# A minibinder against rubrerythrin

The target was a rubrerythrin family protein from Anoxybacillus.

Target sequence: MYYYDPYATYYREQPKTGSIRKLANDLLNGMKGEATAIHFYTQLMQLAKTNEEKLYISHALKDEQAHLQQFVHLYISLFGAQPVYQAESKTFSSFAEGLKIAREDEFEAYEQYRNTYLSTHDQHIRDVFFRAMTDEIEHALRFSILALEQARS

Starting binder: DEEDETEFLRELLAELDEELPADYEERDDDDVTEEERRERRERFLRIIQLFWEVASRLVKLEDDGTDDDEEAEERLRRLMREFSPIKEKFKRRR

Predicted structure:
Amino acid sequence: MYYYDPYATYYREQPKTGSIRKLANDLLNGMKGEATAIHFYTQLMQLAKTNEEKLYISHALKDEQAHLQQFVHLYISLFGAQPVYQAESKTFSSFAEGLKIAREDEFEAYEQYRNTYLSTHDQHIRDVFFRAMTDEIEHALRFSILALEQARS
Amino acid sequence: DEEDETEFLRELLAELDEELPADYEERDDDDVTEEERRERRERFLRIIQLFWEVASRLVKLEDDGTDDDEEAEERLRRLMREFSPIKEKFKRRR
């Protein structure tokens, strides 16, 4: 059955063999990004003061832990090996700055995961990345709300 | 015109929400063909992309100090109220 995919142009230059290698790299990059976010949001949580700040940061943290777990399980299932990845160290000078960094990182993660979603035909892989990319948009909005509140306080 | 874009997005999300059952389940809904499920997901993906574009512009305007932070926050909270329930409907249960 044929249907219109408005983003189909993102697929047209990726051969099958390159697609497998690209998927492996996308998963490893995703794991690195998720591990980085988990570390970063744990630091932000230490500075959270209001119930809303704690709720939004903890929700994002829980989601990123789930994404990392899903990416690791998918990688092992597809390639039969443990992935090797490492979180990046990121610093910030204030809670407000940290929230803006988190917001920008979530917008970038959305684009990254959307690209992987559009580049695969496997329904299970698409489901994993669809959930990840839609969660990142919600996180970006929540961090944006918190950053605006910080600007007013 | 960020207020017009915010309201346009909100209307698109509301239309999508009306098309979905209150307790949508991809694999448990026998009344919907596999093709219809794909079309609903692709429509949501398109709305998410538009949402991302609007949200990115709103954030840039606020960083430049050209908008009232309280009104910007209110717009974001309204969009969140529409987006989150629809996202949860597409969430796979099992």

All structures and effects on binding described here were computed, and none was checked by experiment.

## 1. R41N, R46V, E70F, A72R

The binder's Arg41, in helix 2, formed a salt bridge with target Asp127 and lay against Phe130. Of the other replaced residues, Arg46 had no lasting contact, while Glu70 and Ala72 grazed target Arg152 and Leu148, respectively.

By the model, this mutant was less likely to bind than the starting design, which remained the baseline. Phe70 rested on target Arg152, but Asn41 only brushed target Gln123. The lost salt bridge may have mattered, although the four substitutions could not be separated.

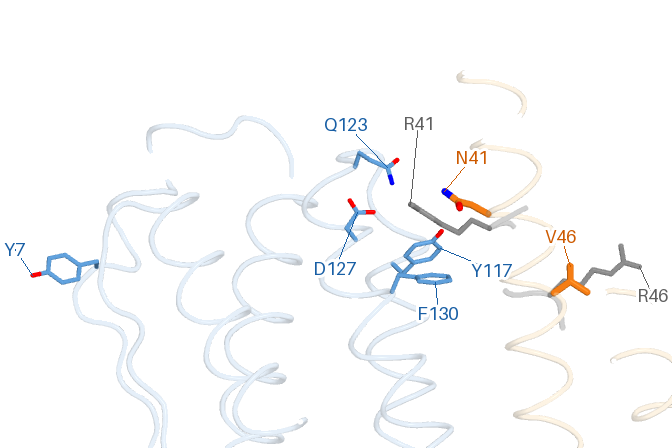
R41N and R46V near target Tyr117, Gln123, Asp127 and Phe130, with old side chains in gray, new ones in orange and target residues in blue. Throughout, dashed lines are the polar contacts of just the one model drawn; the description keeps to bonds found in a majority of the models.

## 2. K91R

The binder's Lys91, in the loop after helix 3, sat near the like charge of target Arg131.

The modeled likelihood of binding was essentially unchanged, and the baseline stayed. Arg91 lay against target Arg131 and paired with Asp135, but the like charges remained close and binder Glu42 lost its salt bridge to target Arg126. Gains and losses may have canceled.

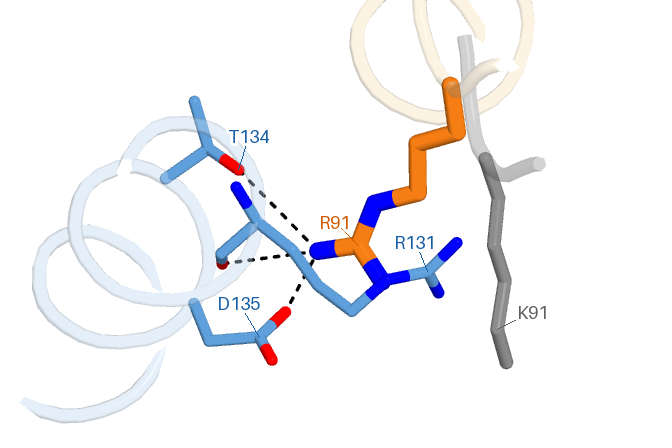
K91R beside target Arg131, Thr134 and Asp135.

## 3. L45F, V59E, D63N, L76F

In binder helix 2, Leu45 touched target Tyr117 and Met133, Val59 touched Arg103 and Phe107, and Asp63 paired with Arg103. In helix 3, Leu76 met target Ser144 and Ile145.

The model judged this mutant far less likely to bind, and it was discarded. The binder docked differently, with none of the new residues holding a contact. Bulkier side chains and altered charges probably disturbed the fit at several points.

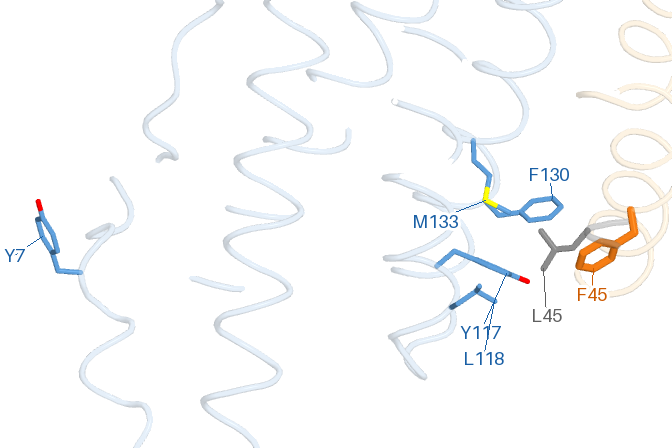
L45F near target Tyr117, Leu118, Phe130 and Met133.

## 4. R77D

Arg77, in binder helix 3, formed salt bridges with target Glu52 and Glu149, hydrogen-bonded to Tyr56 and lay against Ile145.

Binding became far less likely in the model, so arginine stayed. Asp77 made no lasting contact, and the binder shifted, bringing its Leu9 onto target Ser144 and Ile145. A short acidic side chain was presumably repelled by the glutamates that had attracted arginine.

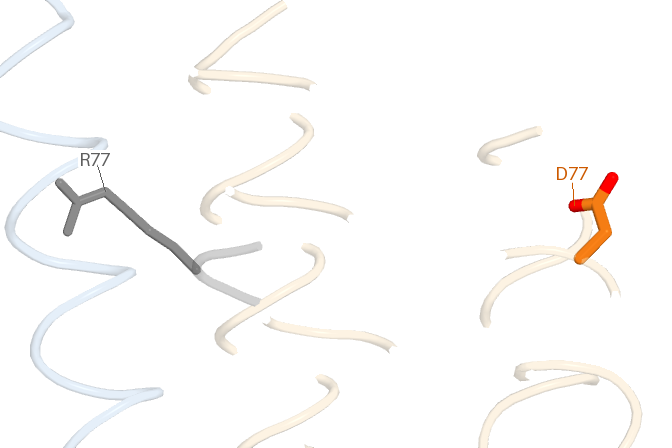
R77D, with the two designs superposed and no target residue near enough to draw.

## 5. L76A

The binder's Leu76 rested against target Ser144 and Ile145.

The alanine mutant was less likely to bind, by the model, and was set aside. Ala76 lost those contacts and the binder adopted another orientation. A methyl group was probably too small to supply the nonpolar contact that helped seat helix 3.

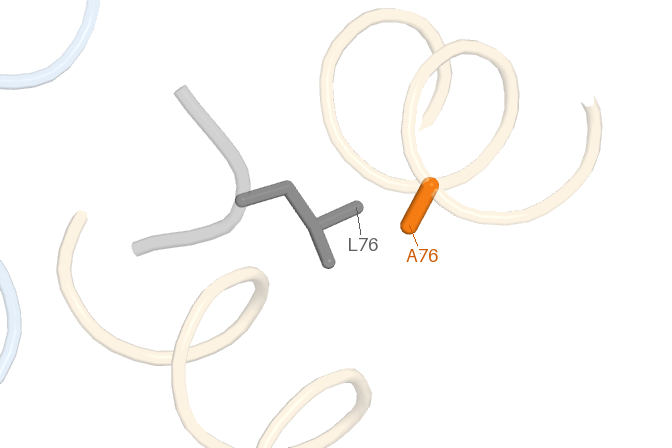
L76A in a superposition of the two designs, with no target residue within drawing range.

## 6. L45A, Q49E, E70P, R77H

Binder Leu45 touched target Tyr117 and Met133, and Gln49 hydrogen-bonded to target Tyr110 and Arg114. Binder Glu70 grazed target Arg152, while Arg77 bridged target Glu52 and Glu149.

The model rated binding less likely, and the baseline held. In a different docking arrangement, Ala45 and, faintly, Glu49 met target Tyr7, while Pro70 and His77 engaged nothing. Histidine, shorter and mostly uncharged, was plausibly a poor partner for the glutamates, though its effect was not isolated.

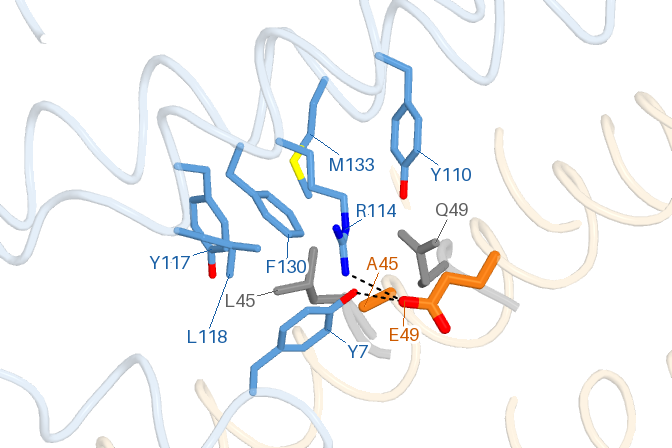
Q49E and L45A near target Tyr7, Tyr110, Arg114, Tyr117 and Met133.

## 7. D63E

Asp63, in binder helix 2, paired with target Arg103 close to the like charge of Glu104.

Despite keeping the charge, the mutant was far less likely to bind according to the model, and was dropped. Glu63 only skimmed target Arg103, the binder shifted, and its Gln49 lost the hydrogen bond to target Tyr110. The extra methylene may have misplaced the carboxylate between attractive and repulsive neighbors.

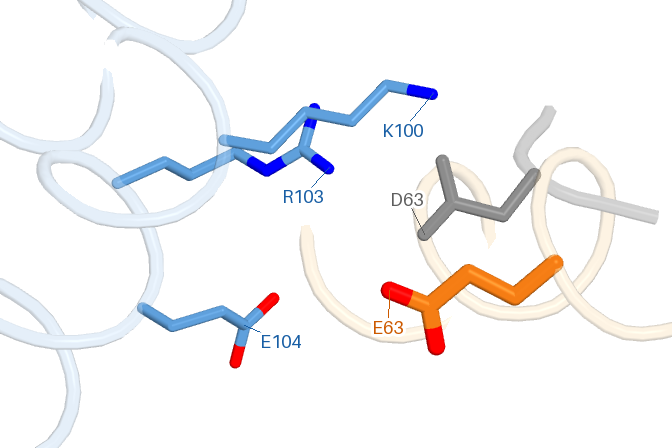
D63E beside target Lys100, Arg103 and Glu104.

## 8. E35H, Q49N, E73Q, F83W

Binder Glu35 had no regular partner, and Gln49 hydrogen-bonded to target Tyr110 and Arg114. In helix 3, Glu73 paired with target Arg152 near Glu149, and Phe83 touched target Ile137 and Glu138.

This combination lowered the modeled likelihood of binding and was not kept. The binder shifted, the shorter Asn49 hardly reached its partners, and Trp83 retained only target Glu138. Gln73 traded the salt bridge for hydrogen bonds to target Arg152 and the Ile145 backbone. Relieving its repulsion with Glu149 apparently did not offset the combined losses.

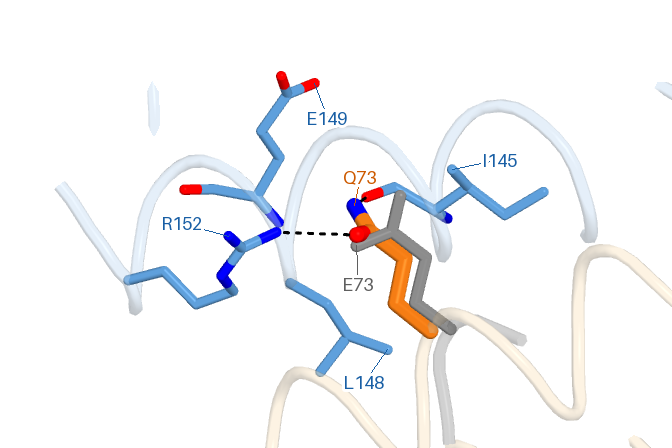
E73Q beside target Ile145, Leu148, Glu149 and Arg152.

## 9. L45R, Q49F, D63K, R77K

Binder Leu45 lay on target Tyr117 and Met133, and Gln49 bonded to target Tyr110 and Arg114. Binder Asp63 paired with target Arg103, and Arg77 with target Glu52 and Glu149.

The model found binding far less likely, leaving the baseline in place. No reliable complex emerged. Plausible causes included a charge on a nonpolar patch at position 45 and a lysine facing target Arg103, but neither was tested alone.

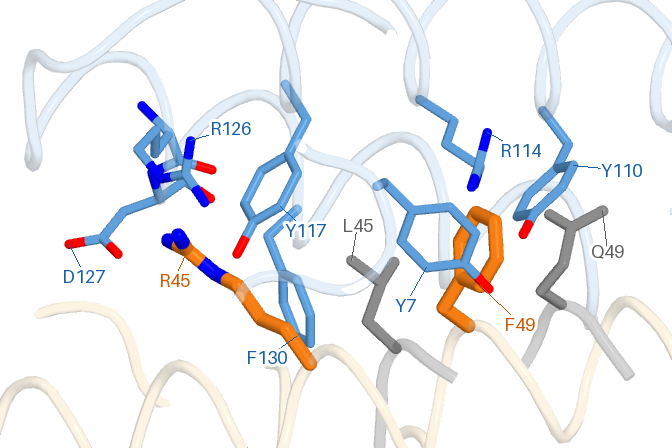
L45R and Q49F, superposed on the baseline complex, near target Tyr110, Arg114, Tyr117 and Phe130.

## 10. L45Y

The binder's Leu45 made nonpolar contact with target Tyr117 and Met133.

With tyrosine, the binder was less likely to bind, by the model, so leucine stayed. Tyr45 kept both partners and added target Leu118 and Phe130, while binder Gln49 stopped lying against target Arg114. The ring may have crowded the site, but the contacts did not clearly explain the outcome.

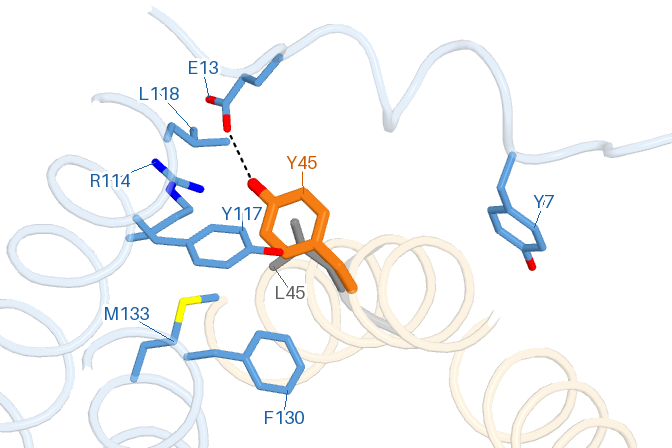
L45Y among target Arg114, Tyr117, Leu118, Phe130 and Met133.

## 11. S56R

Ser56, in binder helix 2, only grazed target Phe107.

The model rated this mutant more likely to bind, and it became the baseline. Arg56 lay against target Phe107, an aromatic surface suited to its long chain and flat, charged tip. In helix 3, Leu76, Leu79 and Phe83 gained contacts with target Leu148, Leu141 and Thr134, respectively. Better packing seemingly outweighed the loss of salt bridges at binder Arg41 and Glu42, and of the contact between binder Leu45 and target Met133.

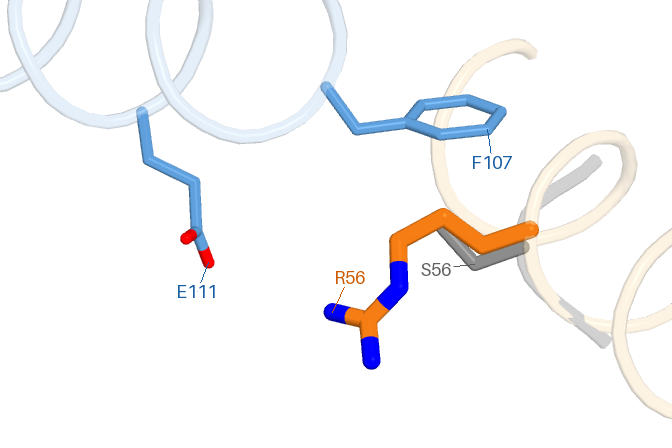
S56R beside target Phe107 and Glu111.

## 12. R41K, F44R, I48Q, D63K

Binder Arg41 now lacked a lasting partner. Along the same helix, Phe44 touched target Phe130, Ile48 touched Tyr110, Phe130 and Ile137, and Asp63 paired with Arg103.

The modeled chance of binding fell sharply, and the mutant was discarded. It could not be placed reliably on the target. Polar side chains on the nonpolar face, together with the charge reversal at position 63, probably undermined the interface.

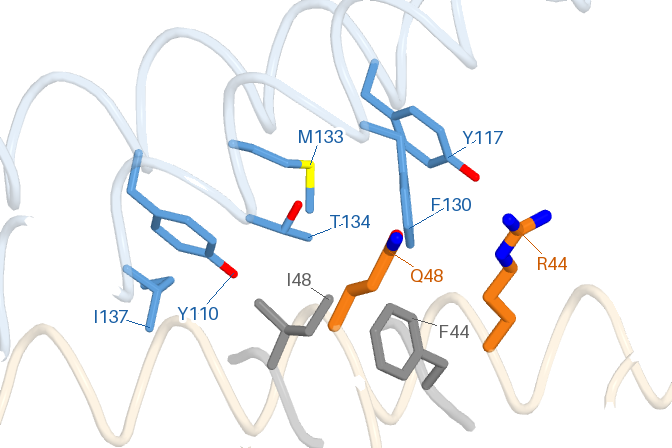
I48Q and F44R, superposed on the baseline complex, near target Tyr110, Phe130, Met133 and Ile137.

## 13. W52D

Trp52, in binder helix 2, lay against target Phe107, Tyr110 and Glu111 and hydrogen-bonded to the Phe107 backbone.

This mutant was far less likely to bind, by the model, and tryptophan was retained. In a changed orientation, Asp52 touched target Tyr110 and paired with Arg114, but sat near the like charge of Glu111. A salt bridge apparently could not replace the broad indole surface.

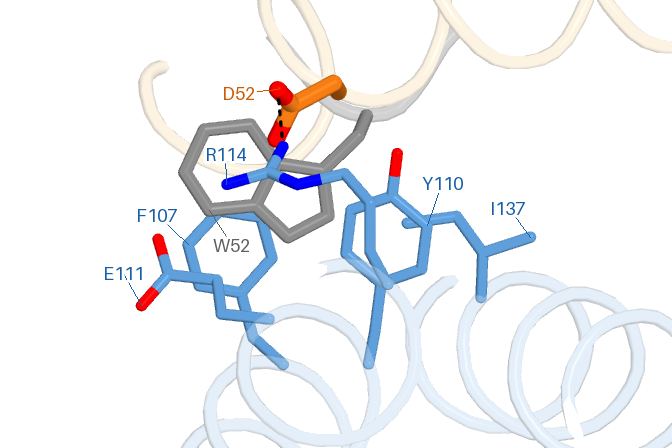
W52D among target Phe107, Tyr110, Glu111 and Arg114.

## 14. E19V, D68V, R77K, K91R

Binder Glu19, in helix 1, and the loop residues Asp68 and Lys91 had no persistent contacts in this baseline. Binder Arg77 paired with target Glu52 and Glu149 and touched Ile145.

Binding became more likely in the model, and all four substitutions entered the baseline. Val68 lay on target Leu148, its backbone hydrogen-bonding to Arg152. Lys77 preserved both salt bridges, Arg91 paired with target Asp135, and Val19 made no contact. Binder Arg41 regained target Asp127, while Gln49 lost its bond to target Tyr110. The new nonpolar contact at position 68 was a plausible contributor, but no single substitution could be credited.

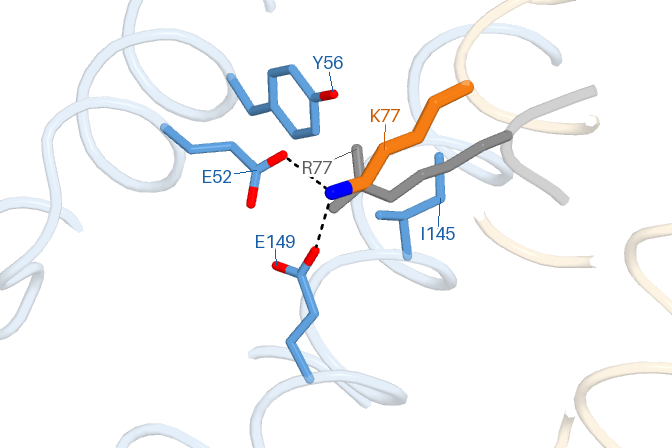
R77K among target Glu52, Tyr56, Ile145 and Glu149.

## 15. E70P

Glu70, early in binder helix 3, brushed target Arg152.

The mutant was about as likely to bind, by the model, and the baseline stood. Pro70 made no lasting contact. Little was probably lost, and helices often tolerate proline near their start.

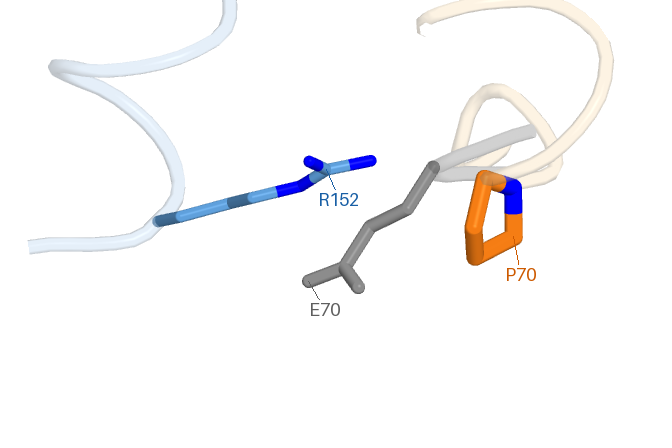
E70P near target Arg152.

## 16. E88K

Glu88, late in binder helix 3, had no steady partner on the target.

Reversing its charge left the modeled likelihood of binding much the same, and the substitution was not adopted. Lys88 also stayed clear, although binder Lys87 gained contact with target Asp135. The position was presumably too remote for its charge to matter.

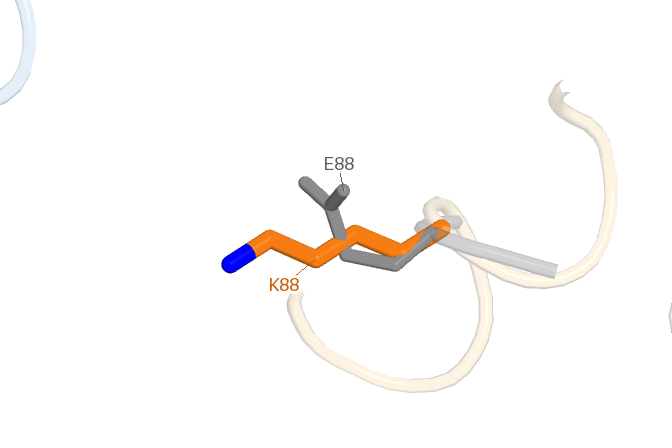
E88K, with no target residue close enough to show.

## 17. F51Y

Phe51, in binder helix 2, rested on target Leu141.

The model considered the tyrosine mutant less likely to bind, so phenylalanine remained. Tyr51 kept that contact, but binder Leu45 lost target Phe130, and binder Met80 exchanged target Glu138 for Ile145. The hydroxyl may have been unwelcome in these nonpolar surroundings.

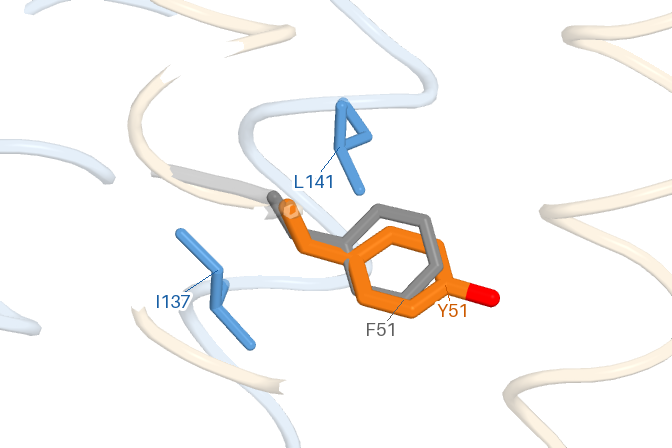
F51Y beside target Ile137 and Leu141.

## 18. R37E, A55V, S84P, K87L

In binder helix 2, Arg37 had no regular contact and Ala55 touched target Phe107 and Leu141. In helix 3, Ser84 hydrogen-bonded to target Glu138 and Arg142, and Lys87 paired with target Asp135 and Glu138.

By the model, the mutant was far less likely to bind, and it was dropped. Val55 kept its partners, but Pro84 and Leu87 touched the target without their former polar bonds. The binder shifted, pulling its Phe44 and Leu45 off target Phe130. Those lost bonds and a proline within the helix were likely, though unseparated, causes.

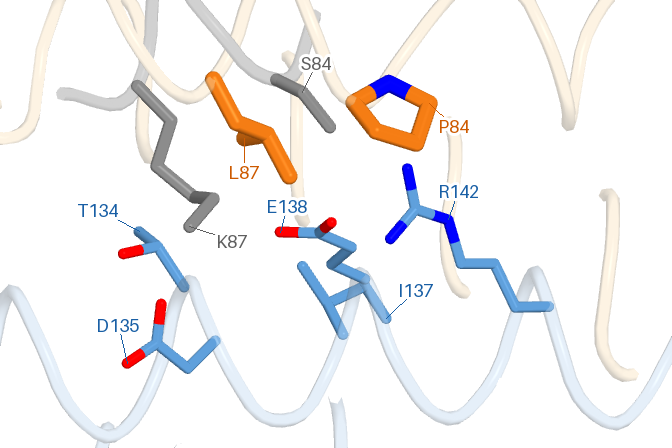
K87L and S84P near target Thr134, Asp135, Ile137, Glu138 and Arg142.

## The final design

The best design was mutant 14, carrying E19V, S56R, D68V, R77K and K91R. By the model, it was far more likely to bind than the starting binder, and its interface was predicted with confidence.

Final binder: DEEDETEFLRELLAELDEVLPADYEERDDDDVTEEERRERRERFLRIIQLFWEVARRLVKLEDDGTDVDEEAEERLKRLMREFSPIKEKFRRRR

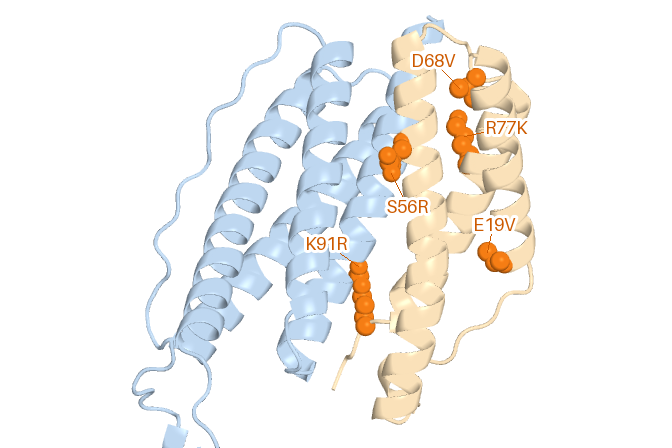
The final complex, with the target in pale blue, the binder in pale orange and the substituted side chains as orange spheres.

## What the predictions favored

The predictions favored a nonpolar face on binder helices 2 and 3. Phe44 and Leu45 covered target Phe130, Ile48 and Trp52 met target Tyr110 and Ile137, and Phe51, Ala55, Val59 and Met80 lined the stretch formed by target Phe107 and Leu141. Binder Leu76 sat on target Ile145, and Val68 on target Leu148. Arginine was preferred to serine at binder position 56, although its contact with target Phe107 did not persist in the final model.

Around this face, the model favored matched polar groups: a long cationic side chain at binder position 77 for target Glu52 and Glu149, Lys87 for target Asp135 and Glu138, Ser84 for target Glu138 and Arg142, and Glu73 for target Arg152. Aspartate was preferred to glutamate at binder position 63, even though binder Glu62 supplied the final salt bridges to target Lys100 and Arg103. Binder positions 70 and 88 tolerated change.

The predictions argued against acidic residues at binder positions 52 and 77, against shrinking Leu76, and against tyrosine at 45 or 51. Combinations that put charges on the nonpolar face or proline in the middle of helix 3 were also disfavored.